Mutations in a minibinder designed against CbiX

The target was the bacterial cobalamin biosynthesis protein CbiX, possibly represented by a single domain.

Target sequence: MVWLSRAFLDNEIRQESSMQAILLAAHGSRRAASNDEVRALTTHIAELLGESVPLVDAAFLELAKPSIAEGLESLIQRGATEIQIFPYFLAAGRHVVQDIPAEMAPIIAKYPQVTLRVATHLGANAALPQLIASALQSAP

Starting binder sequence: QPSPEFKIMARNFLYFMEMVKEVMDPKEAKKIIKEAWEYFKETNLKKLSEEEFKYIEERYKEAMQ

Modelled complex:
Amino acid sequence: MVWLSRAFLDNEIRQESSMQAILLAAHGSRRAASNDEVRALTTHIAELLGESVPLVDAAFLELAKPSIAEGLESLIQRGATEIQIFPYFLAAGRHVVQDIPAEMAPIIAKYPQVTLRVATHLGANAALPQLIASALQSAP
Amino acid sequence: QPSPEFKIMARNFLYFMEMVKEVMDPKEAKKIIKEAWEYFKETNLKKLSEEEFKYIEERYKEAMQ
């Protein structure tokens, strides 16, 4: 079916109105302070991004709320049409990466009009080596 | 012609299947894709024309090979 090729689908969607959001996906901890640190990070990210990405929330694979599926649903209910899921892991194992797609499956089905994308996890981000190097070099 | 809503739905579902196959071994990828397909059918079957459903079903079958 030529009219349903990937290139064709992408061209026909470019006119849509969108509200972008980020879901920062972390493992979760029984230590509330650790989970609160992740939530505080989303506040700082939202401040940096401003109106271009008005919603930035945290979610957790286990041991804390919301779950990733719950976090996605919450963003969608608040009007997000495009969500980037950012895996907040320094060393994401295969099981962690697989768990995020498993949580996405029911959401993709329930809200097929909402675009969900998974970003490169933090530990594989090309900016991370420079970030660490800069922190060591900037000590007074 | 497919609806604009269908085009978005199809793009998002195809992206999901491709992403899962890229990040997982084949056995786990098929398990997740099958689960997503069952959710998709349960939720969206009545919203789709016969042609639209056939298109996504064929893409699902290709992904499961």

All structures and effects on binding below are a model's estimates, and none was measured.

The first candidate carried Y55->F, in the binder's third helix. Once this mutation was made, the predicted interaction with the target was about as strong as in the starting design. The tyrosine had packed against target L4 and hydrogen-bonded to its backbone. Phenylalanine, lacking the hydroxyl, lost that bond but kept the packing and also reached target L9. The ring therefore seemed to matter more than the hydroxyl. The starting sequence remained the working design.

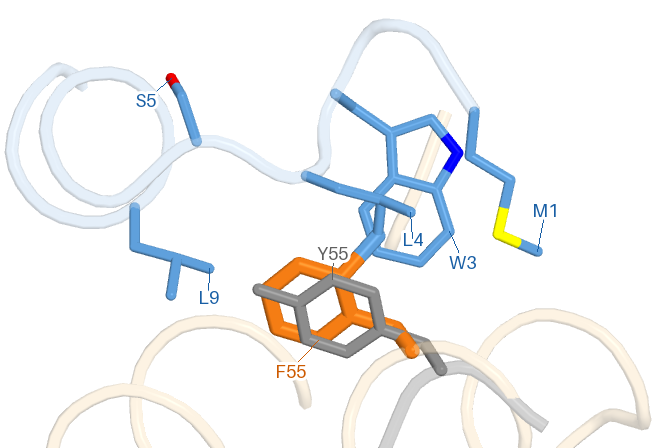
Y55->F near target W3, L4 and L9, with the old side chain in gray, the new one in orange and target residues in blue. Here and below, any dashes link polar atoms that lie close in one sampled model; some don't hold up in repeat predictions, and the text doesn't count them.

Per the model, A36->T in the second helix probably left recognition of the target intact. Alanine and threonine both rested on A105, in a target helix, so the slightly larger side chain found no new partner. A hydrogen bond appeared elsewhere, between binder N12 and target R117, without evident benefit. The mutation was not kept.

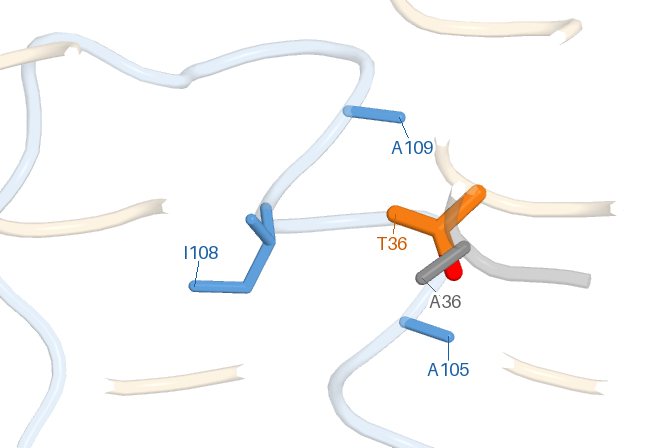
A36->T beside target A105, I108 and A109.

What Y39->F did to predicted binding was leave it essentially as it was. In the binder's second helix, either ring lay against target P106 and A109. These nonpolar side chains offer a hydroxyl no partner, which may be why its removal made little difference. The working design stayed the same.

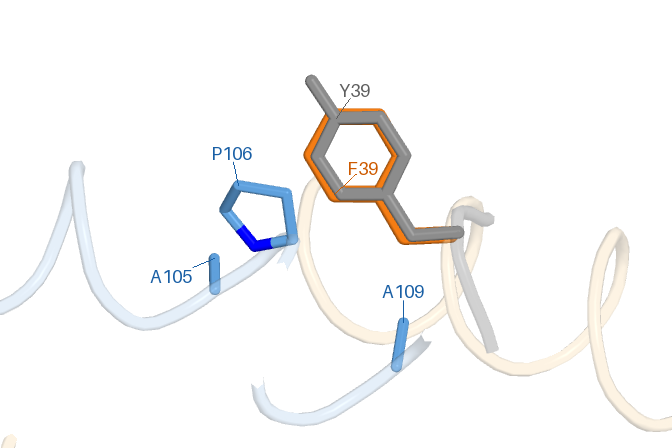
Y39->F beside target A105, P106 and A109.

Once Y55->V was made, the modelled interaction was undermined, and the candidate was dropped. Valine made no steady contact with the target, giving up both the packing and the backbone hydrogen bond at target L4. The salt bridge from binder D25 to target R94 also disappeared. Since phenylalanine had been tolerated here, valine was probably too short to reach the target.

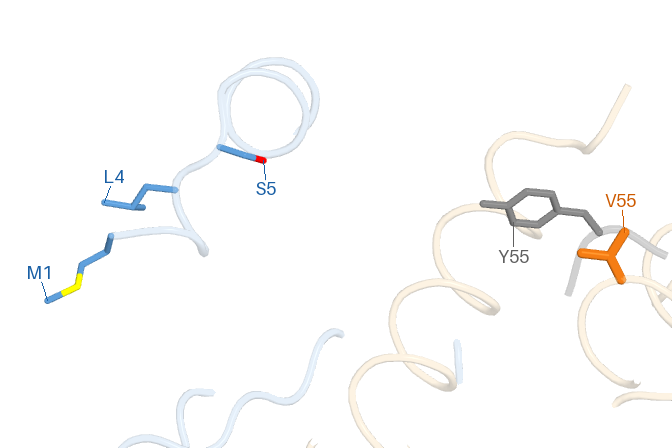
Y55->V near target M1, L4 and S5.

Per the model, M9->L in the first helix probably impaired recognition severely. Methionine had packed on P112, in a target loop, whereas the leucine candidate could not be placed on the target with confidence. Both side chains are hydrophobic, so the slender, flexible shape of methionine may have been important, although the uncertain structure left this unresolved. Methionine was retained.

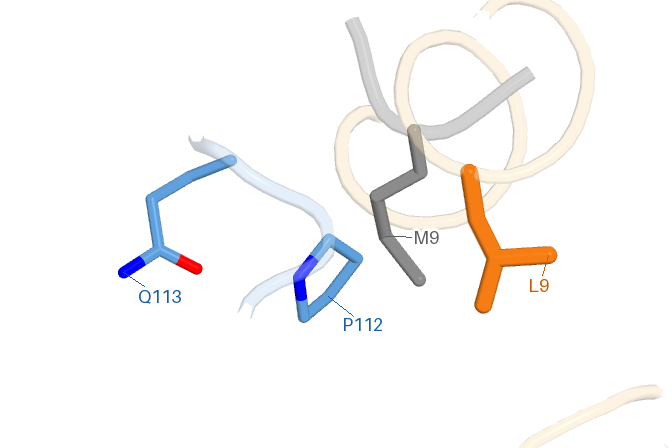
M9->L beside target P112 and Q113.

What I8->K, also in the first helix, did to predicted binding was strengthen it. Isoleucine had packed on target I13 and Q113, while lysine kept only Q113, and binder N12 gained a hydrogen bond to target R117. A long side chain with a charged tip may suit the polar surroundings of Q113. The contacts did not really explain the gain, however, as the same N12 bond had accompanied A36->T to no effect. This candidate became the working design.

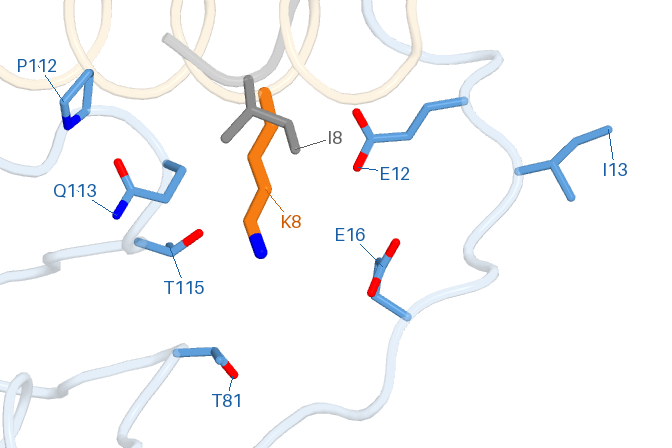
I8->K among target E12, I13, Q113 and T115.

Once F16->Q was made, the predicted interaction was badly undermined, and the model found no reliable arrangement of the complex. From the first helix, the phenylalanine had packed against target P101, M104, A105 and I108, a hydrophobic face of a helix. Glutamine is smaller and polar, and presumably could not replace the ring on such a surface. The mutation was rejected.

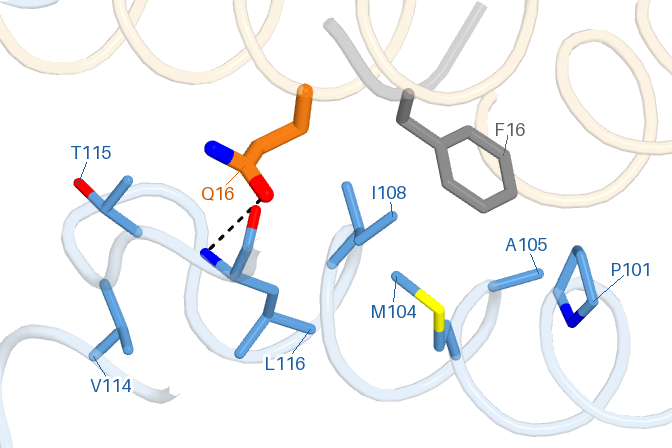
F16->Q facing target P101, M104, A105 and I108.

Per the model, Y15->F probably impaired recognition, and it was not adopted. This first-helix tyrosine had packed on R117 and hydrogen-bonded to the backbone of V118, both in a target strand. Phenylalanine kept the packing but could not form the bond. Binder P2 also lost contact with target F8, and binder K7 with target L9 and E12, so the decline could not be assigned to the missing bond alone.

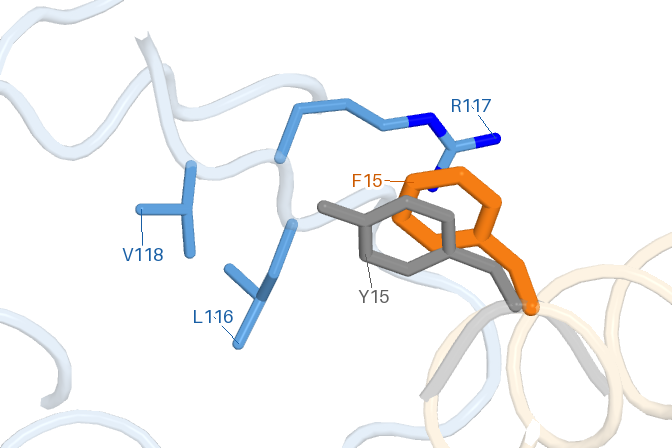
Y15->F beside target L116, R117 and V118.

Y39->F was tried again, now alongside binder K8, and what it did to computed binding was leave it about the same. Phenylalanine kept the tyrosine's packing on target P106 and A109 and also touched A105. The hydroxyl again appeared dispensable, and the working design was unchanged.

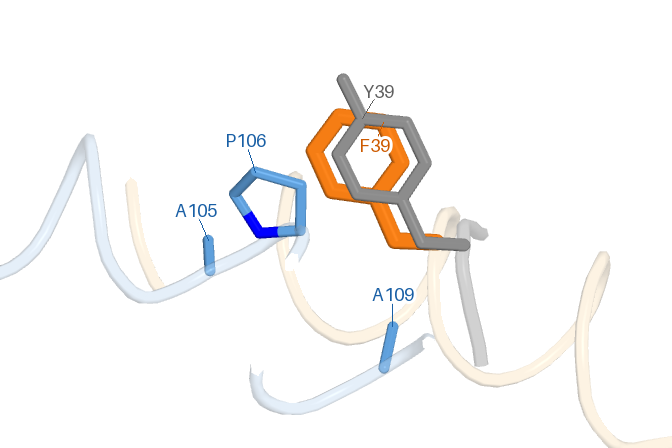
Y39->F against target A105, P106 and A109.

Once M24->Y was made, in the loop between the binder's first and second helices, the modelled interaction was strongly undermined. Methionine had packed on target Q98 and P101. Tyrosine kept these, added V97 and hydrogen-bonded to the backbone of V97 and Q98, but the binder shifted on the target. Binder M19 reached target V118, while binder P2 lost target F8 and binder K7 lost target L9 and E12. The rigid ring may have won its local contacts at the expense of the overall fit. It was discarded.

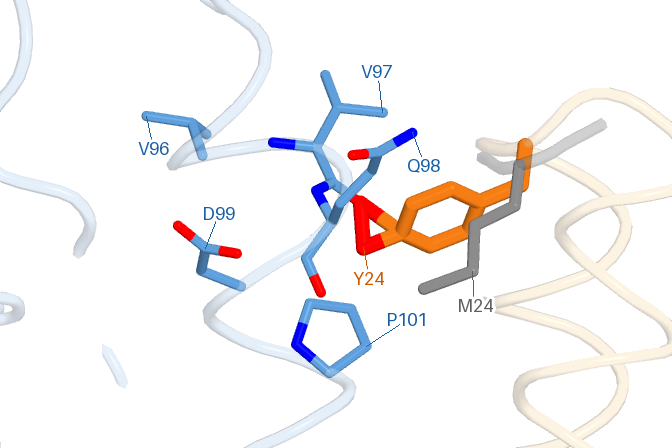
M24->Y beside target V97, Q98 and P101.

Per the model, T43->Y in the second helix probably enhanced recognition by a wide margin. Threonine had touched only target K110 in the working design, whereas tyrosine packed on both A109 and K110. A broad ring can cover an alanine methyl and the aliphatic stem of a lysine together, which plausibly contributed. Elsewhere, binder R11 was no longer close to the like-charged target R117, and binder P2 lost target F8. The mutation joined I8->K in the working design.

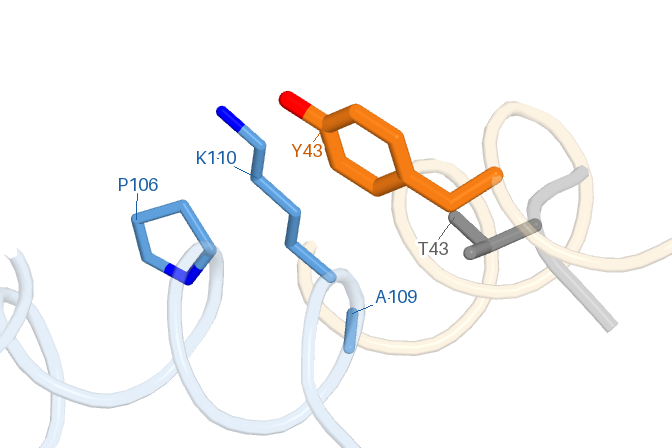
T43->Y beside target P106, A109 and K110.

What M9->R did to predicted binding was weaken it greatly, and it was not kept. Where methionine had packed on target P112, arginine only grazed P112 and Q113, and the salt bridge from binder D25 to target R94 was lost. With both a branched hydrophobic residue and a long charged one faring poorly, the site seemed to require methionine's combination of reach and nonpolar character.

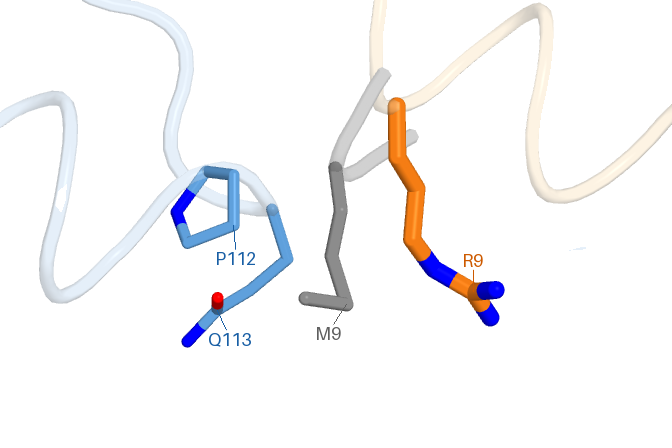
M9->R near target P112 and Q113.

Once M19->W was made in the first helix, the predicted interaction was preserved at about the level of the working design. Tryptophan kept the methionine's contacts with target P101 and M104 and extended to V118. Around it, binder Y15 lost its hydrogen bond to target V118, binder F16 lost target P101, and binder M24 replaced V23 against target V97. Binder R11 also approached target R117 again. The gains and losses may have cancelled, and methionine stayed.

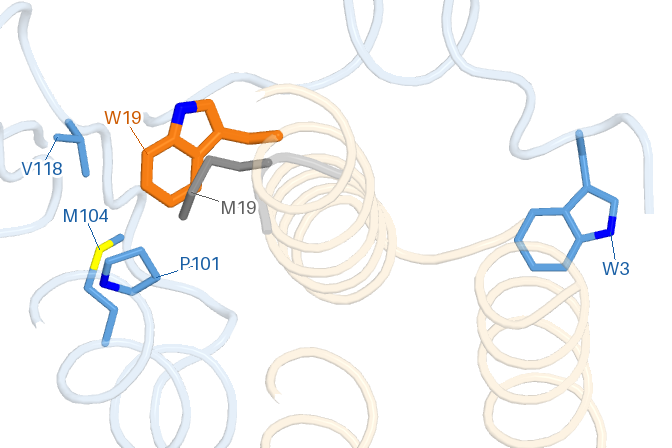
M19->W among target W3, P101, M104 and V118.

Per the model, A36->F probably enhanced recognition. Alanine had reached only target A105, but phenylalanine spread across A105, I108 and A109. Small alanines on a helix leave room for a large partner, and the ring apparently filled space that threonine had not. Binder E5 gained a backbone hydrogen bond to target Q113, while the bond from binder N12 to target T115 and the salt bridge from binder D25 to target R94 were lost. The mutation was carried into the working design.

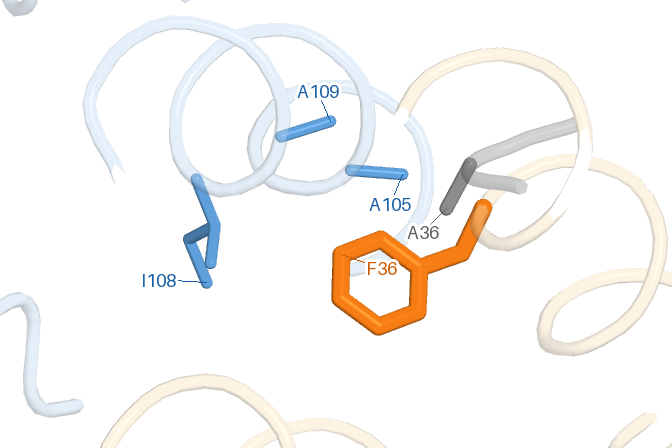
A36->F against target A105, I108 and A109.

What K34->R did to computed binding was leave it practically unchanged. Neither side chain at this second-helix position made steady contact with the target, and both are positively charged, so the interface had little reason to respond. Lysine was retained.

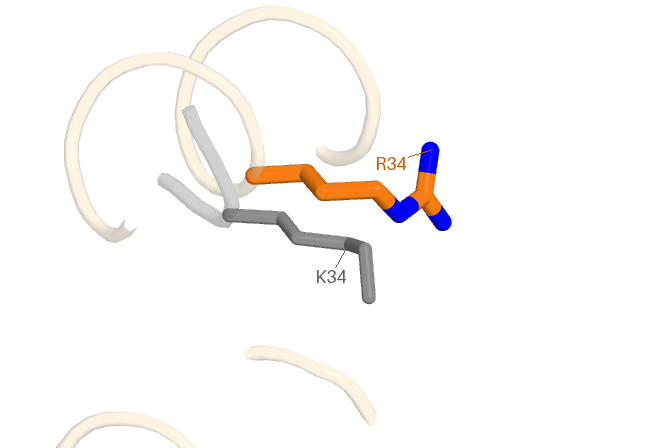
K34->R, with no target residue close enough to be drawn.

Once Y39->L was made, the modelled interaction was again about that of the working design, which was left as it stood. Tyrosine had by then been packing on target A105 and P106. Leucine kept only P106, while binder F40 gained contact with target P112. Together with the phenylalanine candidates, this suggested that a sizeable nonpolar group sufficed here, aromatic or not.

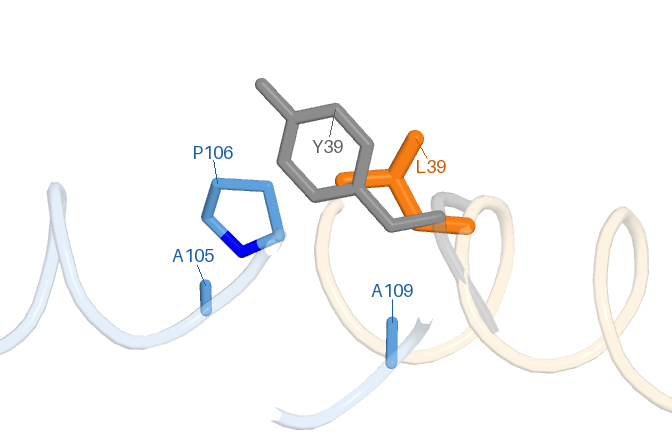
Y39->L beside target A105, P106 and A109.

Per the model, Y15->R probably left recognition intact. Arginine gave up the tyrosine's packing on target R117 and its hydrogen bond to the V118 backbone, and placed a positive charge near R117. Binder N12 also lost its bond to that residue. The contacts did not explain why this was tolerated when phenylalanine was not, but the result argued against the V118 bond being essential. Tyrosine stayed.

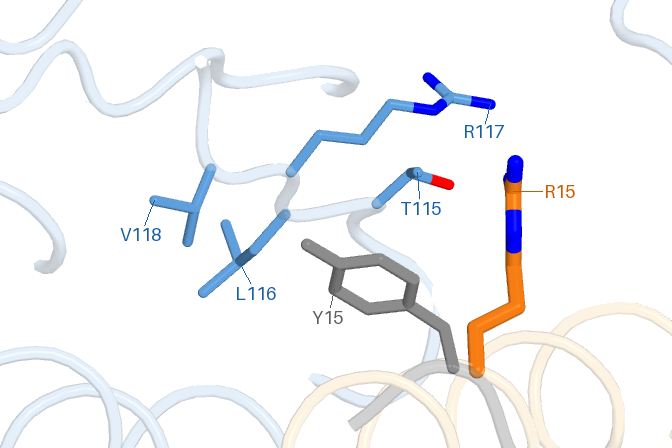
Y15->R beside target T115, R117 and V118.

What F36->S did to predicted binding was weaken it. Serine touched target A105 and hydrogen-bonded to its backbone but no longer covered I108 or A109. Binder N12 regained target T115 and binder F40 reached target P112, whereas binder E5 lost its bond to target Q113 and binder Y43 lost target A109. The new polar contacts evidently did not make up for the lost nonpolar coverage, and phenylalanine was kept.

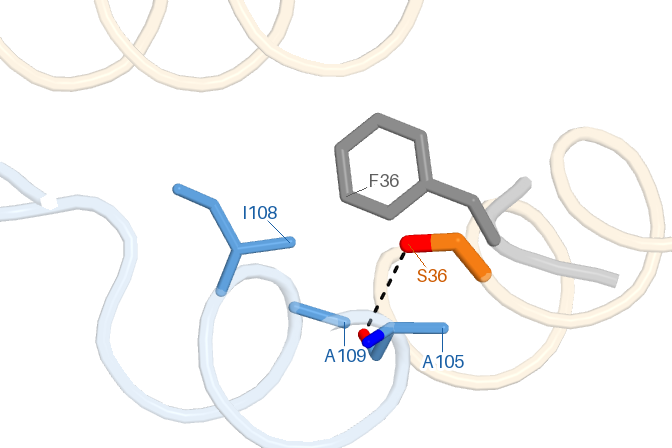
F36->S beside target A105, I108 and A109.

Once Y43->G was made, the predicted interaction was undermined. Glycine, having no side chain, lost the packing on target A109 and K110, and it also tends to destabilize helices. A new salt bridge between binder R11 and target D10 did not appear to compensate. As with the earlier replacement of threonine, the comparison pointed to the value of a large side chain here, and tyrosine was retained.

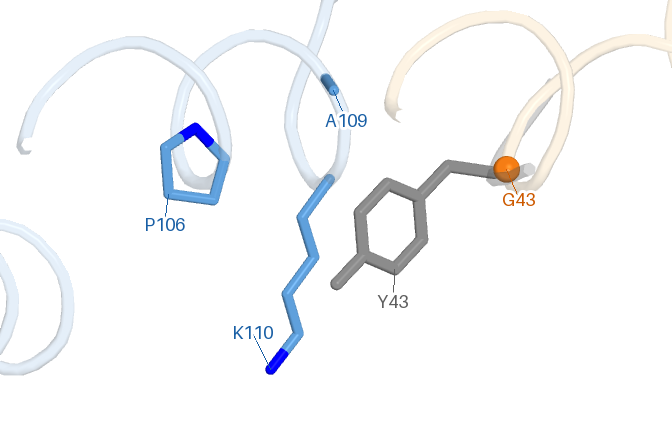
Y43->G near target P106, A109 and K110.

The best design overall was I8->K + A36->F + T43->Y. It was predicted to bind far better than the starting design, and its interface was modelled with confidence.

Final binder sequence: QPSPEFKKMARNFLYFMEMVKEVMDPKEAKKIIKEFWEYFKEYNLKKLSEEEFKYIEERYKEAMQ

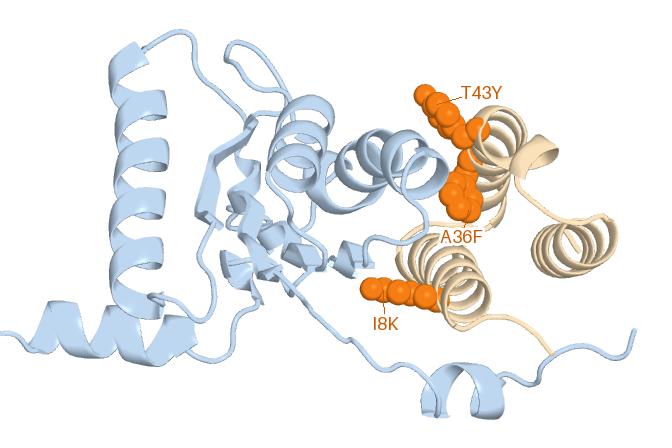
The final complex, with the target in pale blue, the binder in pale orange and the side chains that differ from the start as orange spheres.

Taken together, the predictions favored broad nonpolar coverage of the target helix running from V97 to K110. On the binder, this meant phenylalanine at position 16 against target P101, M104, A105 and I108, phenylalanine at 36 over target A105, I108 and A109, and tyrosine at 43 on target A109 and K110. They also favored methionine at binder position 9 against target P112, methionine at 24 near target Q98 and P101, lysine over isoleucine at 8 beside target Q113, and an aromatic ring at 55 to reach target L4. Binder positions 19, 34 and 39 accepted the alternatives tried, and position 15 accepted arginine but not phenylalanine.

The substitutions the predictions disfavored were glutamine at binder position 16, small side chains at 36, 43 and 55, leucine or arginine at 9, and tyrosine at 24. Additional hydrogen bonds or salt bridges were not in themselves a sign of better predicted binding, particularly when they came with lost packing or a shifted binder.